# Reading the interface of a minibinder and an NTF2 family protein

The target is a nuclear transport factor 2 (NTF2) family protein from Bacteroidota: MESKPTQTTINIQLIKKNNCPMKNYIFYIAVFSISIGSVYSQESEFNSQEIFYELRQKDSLVFNLGFNHCDSTQLRMLLSDDLEFYHDQNGILKSKEILIQSIPNLCKMDYKPIRVLIDNSLQVFPLFSNGKIYGAIQTGIHEFYGEEKDKPRYLTSTAKFTHVWIIEGGEWKLKRILSYDHVIPRK

The starting binder is a 90-residue helical minibinder: GFSLERFIRELEAIAREFLERHSELPGPGAEEEQARVLEESKAAIRELYERYARDEGPTGEELEEIRELKEMIIAFLKREHERQIAQKLF

The predicted pose of the binder on its target:
Amino acid sequence: MESKPTQTTINIQLIKKNNCPMKNYIFYIAVFSISIGSVYSQESEFNSQEIFYELRQKDSLVFNLGFNHCDSTQLRMLLSDDLEFYHDQNGILKSKEILIQSIPNLCKMDYKPIRVLIDNSLQVFPLFSNGKIYGAIQTGIHEFYGEEKDKPRYLTSTAKFTHVWIIEGGEWKLKRILSYDHVIPRK
Amino acid sequence: GFSLERFIRELEAIAREFLERHSELPGPGAEEEQARVLEESKAAIRELYERYARDEGPTGEELEEIRELKEMIIAFLKREHERQIAQKLF
Repeated sequence: MESKPTQTTINIQLIKKNNCPMKNYIFYIAVFSISIGSVYSQESEFNSQEIFYELRQKDSLVFNLGFNHCDSTQLRMLLSDDLEFYHDQNGILKSKEILIQSIPNLCKMDYKPIRVLIDNSLQVFPLFSNGKIYGAIQTGIHEFYGEEKDKPRYLTSTAKFTHVWIIEGGEWKLKRILSYDHVIPRK
Repeated sequence: GFSLERFIRELEAIAREFLERHSELPGPGAEEEQARVLEESKAAIRELYERYARDEGPTGEELEEIRELKEMIIAFLKREHERQIAQKLF
């Protein structure tokens, strides 16, 4: 009988050869997007910039402290009790508590995930009702890296996000997390 | 008789089943079940290796080769398990 590599045999050889399963998920990263430029008044731009910097700091508390350093207490303070999280690959999570409970695991594994914001991608759009600010839409692009002992950090995915921040009791709370367009890098 | 191709085919079937079972679990909150899937898959791989070592009559070189494949796939499953846990959060 003539021996011919099966699809299963080829998959094992790719794992053995590359020692990285992410290579089996090759995606084109180039995404054509049409952007409409916005023109802001001087006072409008000033107010938008103050909110932009405040929510950029909130993003860092969520990800640099909450996700990257597994500070679930800090994350709990930033999340709305009415959190909804829409993920393009994992469905819908409607429980703040479940999200928070999963954070400590990220620092207990041999694999450490790291989120990096692409700073120049961040945009913030305030939301008003009757002339009063009640929230903001925050969008951007971020990268995720893996860290393992004795290996260089490596890129595992890029994704887009949209976060809806709402003012609750005088505090900015993250109410909606939309994580989408996850793309695995080619190597 | 011993067949490396058959061993690889059976090994890949276990790994494919792992990936399917893991992908069907919900995102955050299923960590205990995800860990159970990982441990069951590792046990299945170890049992496959033991069965071939016991029953298929491999040479010493063949035995070492399937031992290395077993260890590589177990390491792959652990890596994928941890990556999936991380990916499902954001």

The site combines helices carrying target Phe63, Phe67, Ser102 and Leu106 with strands carrying target Phe85, His87, Asn90 and Phe144. A nearby target loop presents Met109, Asp110 and Tyr111. The binder approaches with its third helix, its C-terminal tail and the loop between its first two helices, while its first helix meets target Ile12.

All structures and binding effects here are model predictions, not experimental findings. Each trial changes binder residues in the best design so far, which we call the template.

## Trial 1: Leu89 to Phe

In a word, the prediction for Leu89 to Phe is "better". In the binder's tail, leucine rests against target Phe67, Ser102 and Leu106. Phenylalanine keeps those partners and also reaches target Leu99 and Ile103. The larger ring probably covers this mostly hydrophobic helical surface more completely. This design becomes the template.

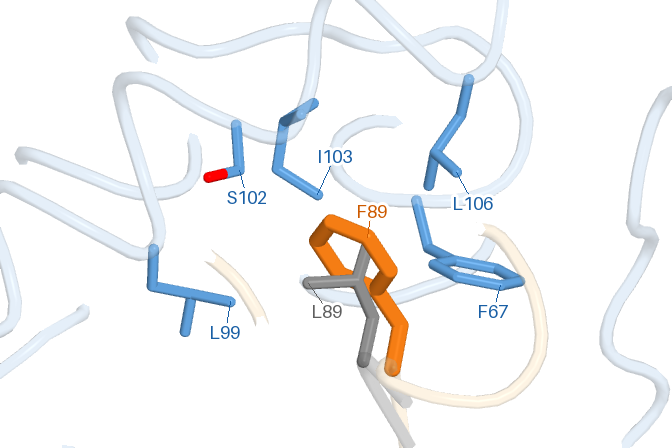
Leu89 to Phe, with the old side chain in gray, the new one in orange, and target Phe67, Leu99, Ser102, Ile103 and Leu106 in blue. Here and below, any dashes link polar atoms that lie close in one sampled model; the text goes by what most predictions agree on, which may be fewer bonds.

## Trial 2: Positions 83 and 90

Arg83 to Lys with Phe90 to Trp is predicted to make the binder grip more tightly than the template. Position 83, in the third helix, lies against target Tyr111 either way. The terminal Phe90 sits among target Phe63, Phe67, Phe85, Phe144 and Ile177, and tryptophan extends that reach to target Val62 and Leu99.

A fuller aromatic pocket is a plausible explanation, although this trial cannot separate the changes. Both carry forward.

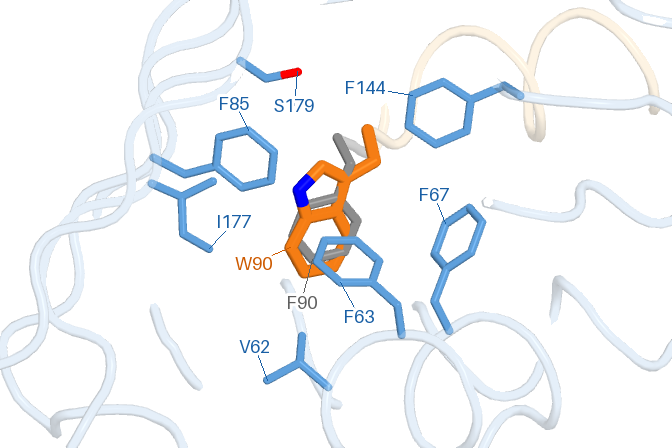
Phe90 to Trp, with target Val62, Phe63, Phe67, Phe85, Phe144 and Ile177.

## Trial 3: Lys78 to Ala

A note on Lys78 to Ala: it greatly weakens predicted affinity. This third-helix lysine forms a salt bridge with target Asp110, whereas alanine makes no lasting contact. Binder Glu82 also lies near that aspartate, so the lysine may both attract the target and offset repulsion between the acids. We keep the template.

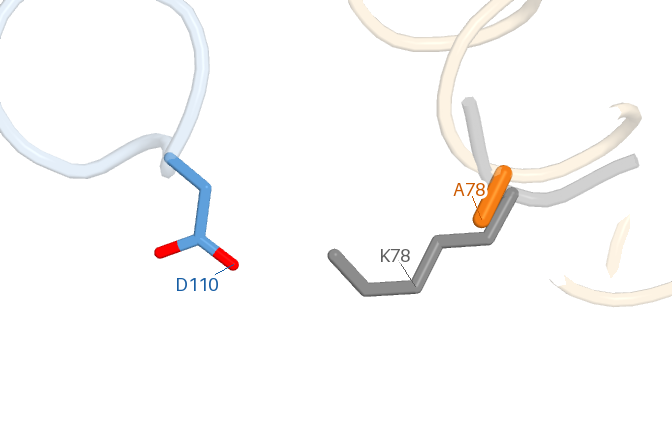
Lys78 to Ala, with target Asp110.

## Trial 4: Positions 19, 28, 76 and 87

Against the template, the combination of Leu19 to Val, Pro28 to Trp, Phe76 to Glu and Gln87 to Asn likely wins on modelled binding. In the binder's loop, Pro28 touches target Leu93 and Leu99. Tryptophan instead spreads across the strands at target Phe85, His87, Asn90, Gly91 and Leu93, and the backbone of binder Gly27 gains a hydrogen bond to target Asn90.

In the third helix, Gln87 only grazes target Tyr111, while the shorter asparagine hydrogen-bonds to it. Positions 19 and 76 have no persistent partners in this comparison. The broad indole ring and the new hydrogen bonds could each contribute, and all four changes enter the template.

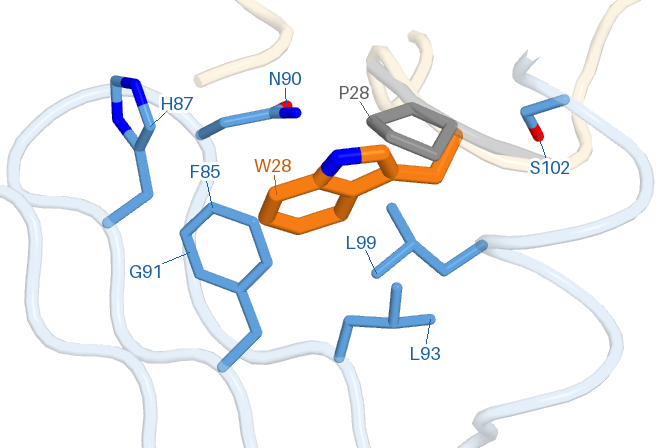
Pro28 to Trp, with target Phe85, His87, Asn90, Gly91, Leu93 and Leu99.

## Trial 5: Positions 27 and 81

Gly27 to Ala plus His81 to Phe, versus the template: stronger in the prediction. Loop position 27 keeps its backbone hydrogen bond to target Asn90, and third-helix position 81 has no regular target contact before or after. Elsewhere, binder Trp28 picks up target Ile92, and binder Lys83 hydrogen-bonds to target Tyr154.

The changed residues' own contacts do not explain the gain, though alanine may restrain the loop more than glycine does. Both changes are kept.

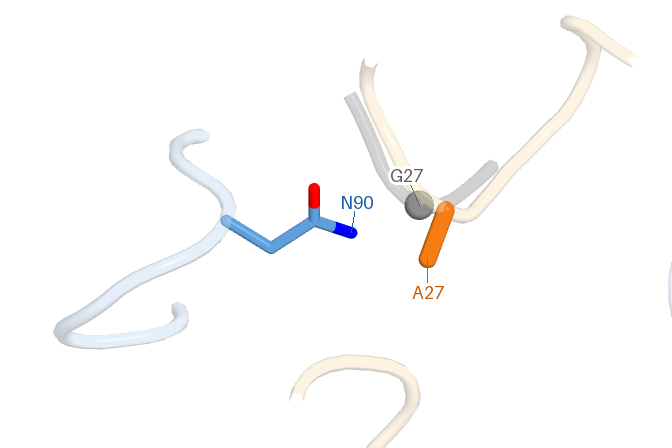
Gly27 to Ala, with target Asn90 and the old binder superimposed on the new pose.

## Trial 6: Positions 8, 27, 77 and 88

For Ile8 to Leu, Ala27 to Leu, Leu77 to Phe and Lys88 to Leu together, the one-word prediction is "worse". Leu27 touches target Asn90 but lacks the backbone hydrogen bond, and neighbouring Trp28 loses target Gly91 and Ile92. Position 88 keeps its backbone bonds while its packing moves from target Asn90 to Gln89.

Position 77 lets go of target Ile10, and position 8 loses faint contact with target Ile12 and Gln13. A disturbed loop may be responsible, but no change is isolated. None is kept.

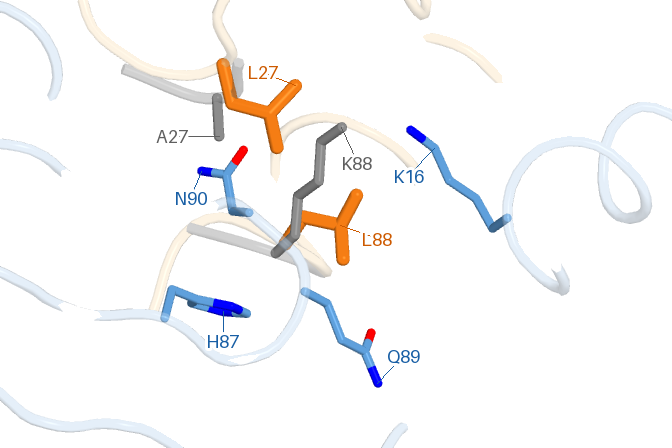
Lys88 to Leu and Ala27 to Leu, with target His87, Gln89 and Asn90.

## Trial 7: Positions 82 and 90

Glu82 to Met with Trp90 to Phe is expected to leave the binder far weaker than the template. In the third helix, Glu82 hydrogen-bonds to the backbone of target Asp110 and Tyr111; methionine offers only packing, around target Tyr111 and Pro113. Phe90 stays in the pocket but no longer reaches target Val62 or Leu99.

The binder also moves, losing the salt bridge from its Lys78 to target Asp110. Either change could be costly, and the template stands.

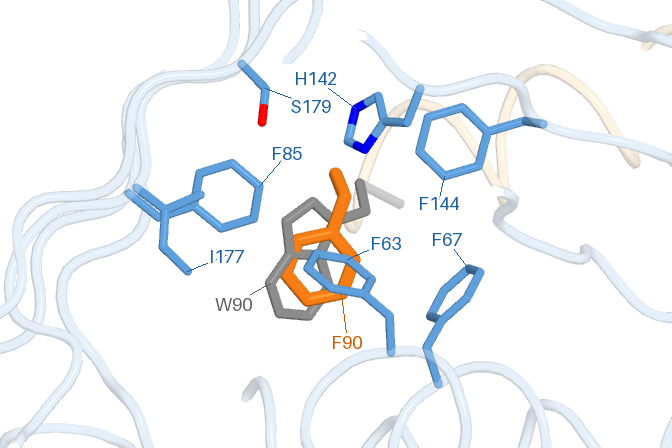
Trp90 to Phe, with target Phe63, Phe67, Phe85, Phe144 and Ile177.

## Trial 8: Trp90 to Tyr

Note that Trp90 to Tyr sharply lowers computed affinity. Of tryptophan's hydrophobic partners, tyrosine retains only target Phe144, and it now leans on target Pro113. The binder settles differently, with its Trp28 losing target His87 and Asn90. An aromatic ring alone seems insufficient here: tyrosine's shape and polar hydroxyl may suit the oily pocket poorly. Trp90 stays.

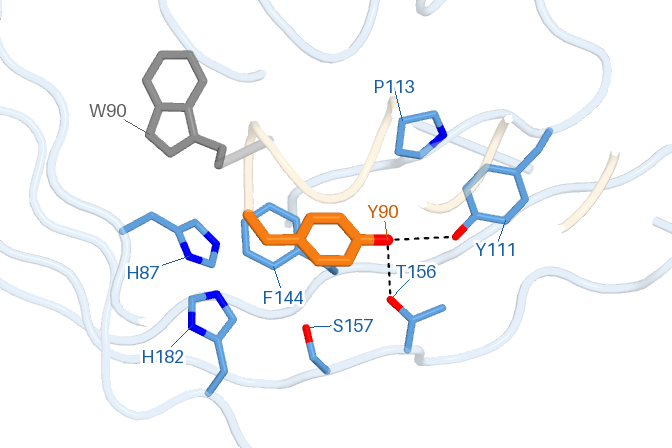
Trp90 to Tyr, with target His87, Tyr111, Pro113 and Phe144.

## Trial 9: Lys88 to Arg

Against the template, Lys88 to Arg likely ties on predicted binding. At the end of the third helix, either residue touches target Asn90 and makes backbone hydrogen bonds to target His87 and Asn90. Because the main chain supplies these bonds, a similar long, positive side chain probably has little to add. The template keeps lysine.

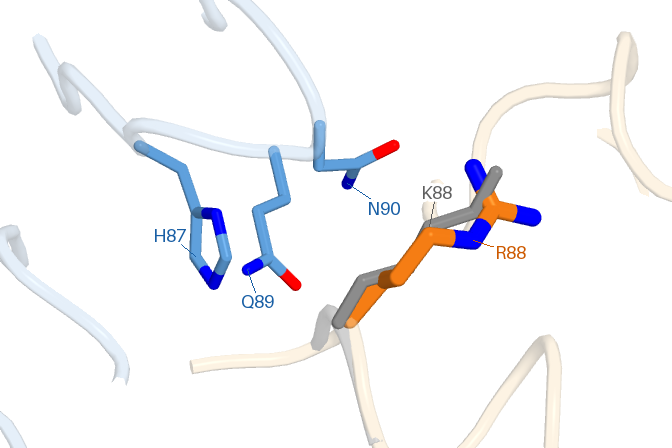
Lys88 to Arg, with target His87, Gln89 and Asn90.

## Trial 10: Positions 20, 23, 69 and 89

Glu20 to Ile, Ser23 to Lys, Leu69 to Ala and Phe89 to Tyr, versus the template: weaker in the model. Positions 20 and 23 have no stable target partners either way, and position 69 loses only a glancing contact with target Ile12. Tyr89 keeps phenylalanine's neighbours and adds hydrogen bonding to target Ser102.

However, the binder repositions, and its Trp28 parts from target His87 and Asn90. New hydrogen bonds need not make up for losses elsewhere, though we cannot blame tyrosine alone. The set is dropped.

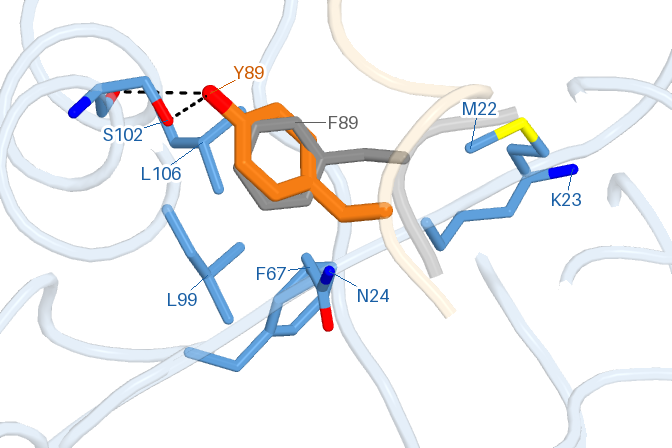
Phe89 to Tyr, with target Phe67, Leu99, Ser102 and Leu106.

## Trial 11: Glu82 to Met

Summed up briefly, the prediction for Glu82 to Met is "far worse". Methionine lies against target Met109 and Tyr111 but cannot reproduce glutamate's hydrogen bonds to the backbone of target Asp110 and Tyr111. Those bonds apparently outweigh the repulsion from the nearby aspartate. This isolates one change from trial 7 and shows a large predicted loss even with Trp90 present. Glu82 stays.

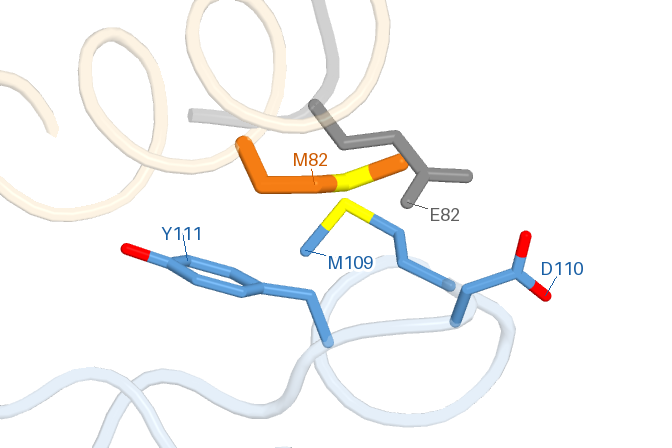
Glu82 to Met, with target Met109, Asp110 and Tyr111.

## Trial 12: Positions 11, 69, 80 and 90

Leu11 to Tyr, Leu69 to Trp, Glu80 to Val and Trp90 to Ile are together predicted to make the binder less potent at binding. Ile90 still forms backbone hydrogen bonds, but its side chain meets only target Phe144, and the binder changes position. Position 11 loses target Ile12, while positions 69 and 80 give up marginal contacts.

An underfilled pocket is a reasonable suspect, although the accompanying changes prevent us from ranking isoleucine against the other replacements at 90. The template is unchanged.

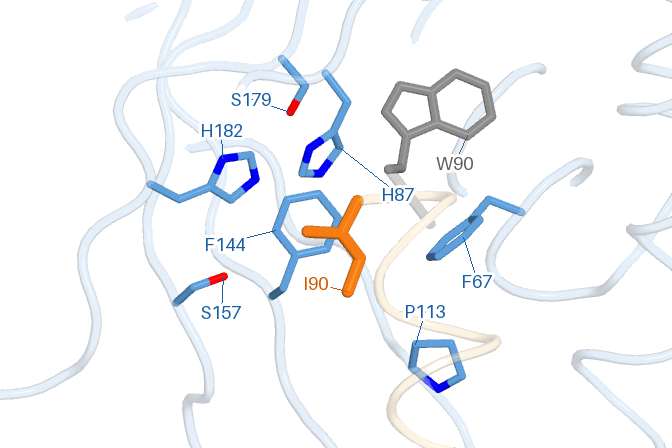
Trp90 to Ile, with target Phe67, Phe144, Ser179 and His182.

## Trial 13: Lys83 to Arg

A note on Lys83 to Arg: it leaves predicted affinity about where it is. Both residues rest on target Tyr111, and arginine trades a hydrogen bond to target Tyr154 for a salt bridge with target Glu148, seemingly an even exchange. This reversal also suggests that Trp90 drives the gain in trial 2, albeit in a different background. Lys83 remains.

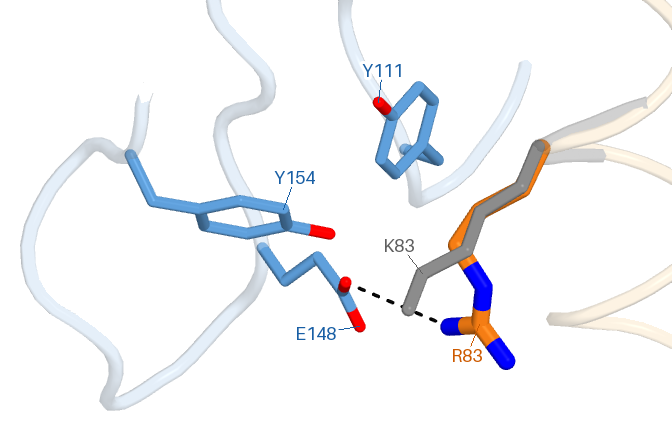
Lys83 to Arg, with target Tyr111, Glu148 and Tyr154.

## Trial 14: Positions 11, 76, 83 and 88

Against the template, the set Leu11 to Phe, Glu76 to Arg, Lys83 to Gly and Lys88 to Arg likely loses heavily on computed binding. Gly83 scarcely reaches target Tyr111 and loses the bond to target Tyr154. Binder Glu82 and Asn87 lose their hydrogen bonds to target Tyr111 as well.

Positions 11 and 76 release target Ile12 and Ile15 respectively, and position 88 loses its backbone bonds. Since Arg88 alone is tolerated, the other changes or their combination are implicated; glycine may loosen the third helix. Nothing carries forward.

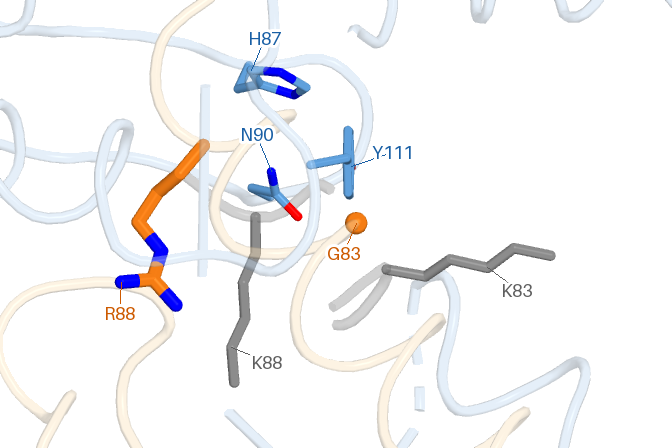
Lys88 to Arg and Lys83 to Gly, with target His87, Asn90 and Tyr111 and the old binder superimposed on the new pose.

## Trial 15: Positions 12, 28, 29 and 31

Glu12 to Ser, Trp28 to Gln, Gly29 to Leu and Glu31 to His, versus the template: weaker predicted binding. Gln28 hydrogen-bonds to target Asn90 and touches target Leu93 and Ser102, but covers much less of the strands than tryptophan.

Positions 29 and 31 lose their hydrogen bonds to target Ser102, with Leu29 brushing target Ile98 and His31 meeting target Asn105. Position 12 loses target Ile12. Lost packing and lost hydrogen bonds may both matter, and we keep the template.

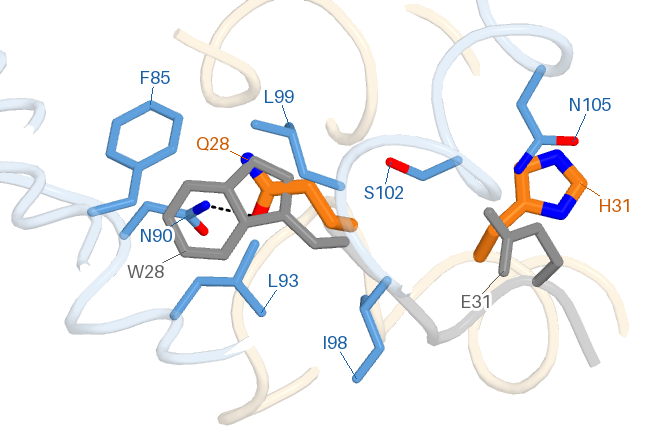
Trp28 to Gln and Glu31 to His, with target Phe85, Asn90, Leu93, Ser102 and Asn105.

## The resulting design

The best design is the template from trial 5, predicted to bind far better than the start: GFSLERFIRELEAIAREFVERHSELPAWGAEEEQARVLEESKAAIRELYERYARDEGPTGEELEEIRELKEMIIAELKREFEKQIANKFW

It carries Val19, Ala27, Trp28, Glu76, Phe81, Lys83, Asn87, Phe89 and Trp90 in place of the starting residues.

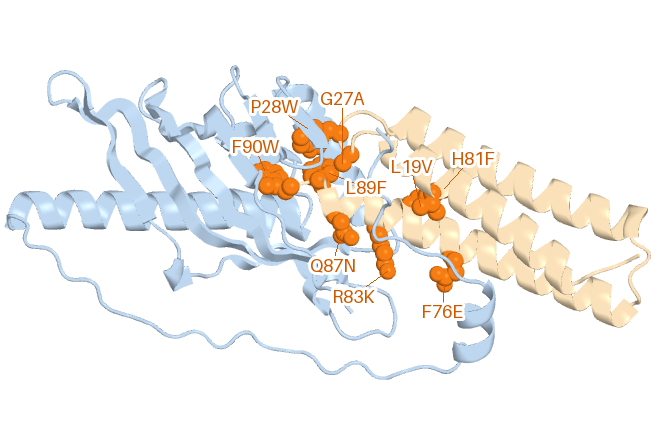
The final complex, with the target in pale blue, the binder in pale orange and side chains that differ from the start as orange spheres.

## What this target wants

The predictions favor large hydrophobic rings in the binder's tail: Phe89 against the target's helices and Trp90 in its phenylalanine-rich pocket. On the third helix they favor specific polar partners, with Lys78 pairing with target Asp110 and Glu82 accepting hydrogen bonds from that target loop's backbone. Binder positions 83 and 88 accept lysine or arginine. Small Ala27, broad Trp28 and hydrogen-bonding Asn87 also belong to the favored design, although their support comes from combined changes.

The clearest things to avoid, by these predictions, are tyrosine at 90 and the loss of the polar groups at 78 or 82. More tentatively, they argue against smaller hydrophobic residues at 90, tyrosine at 89, glycine at 83, and changes that disturb the binder's loop around Trp28.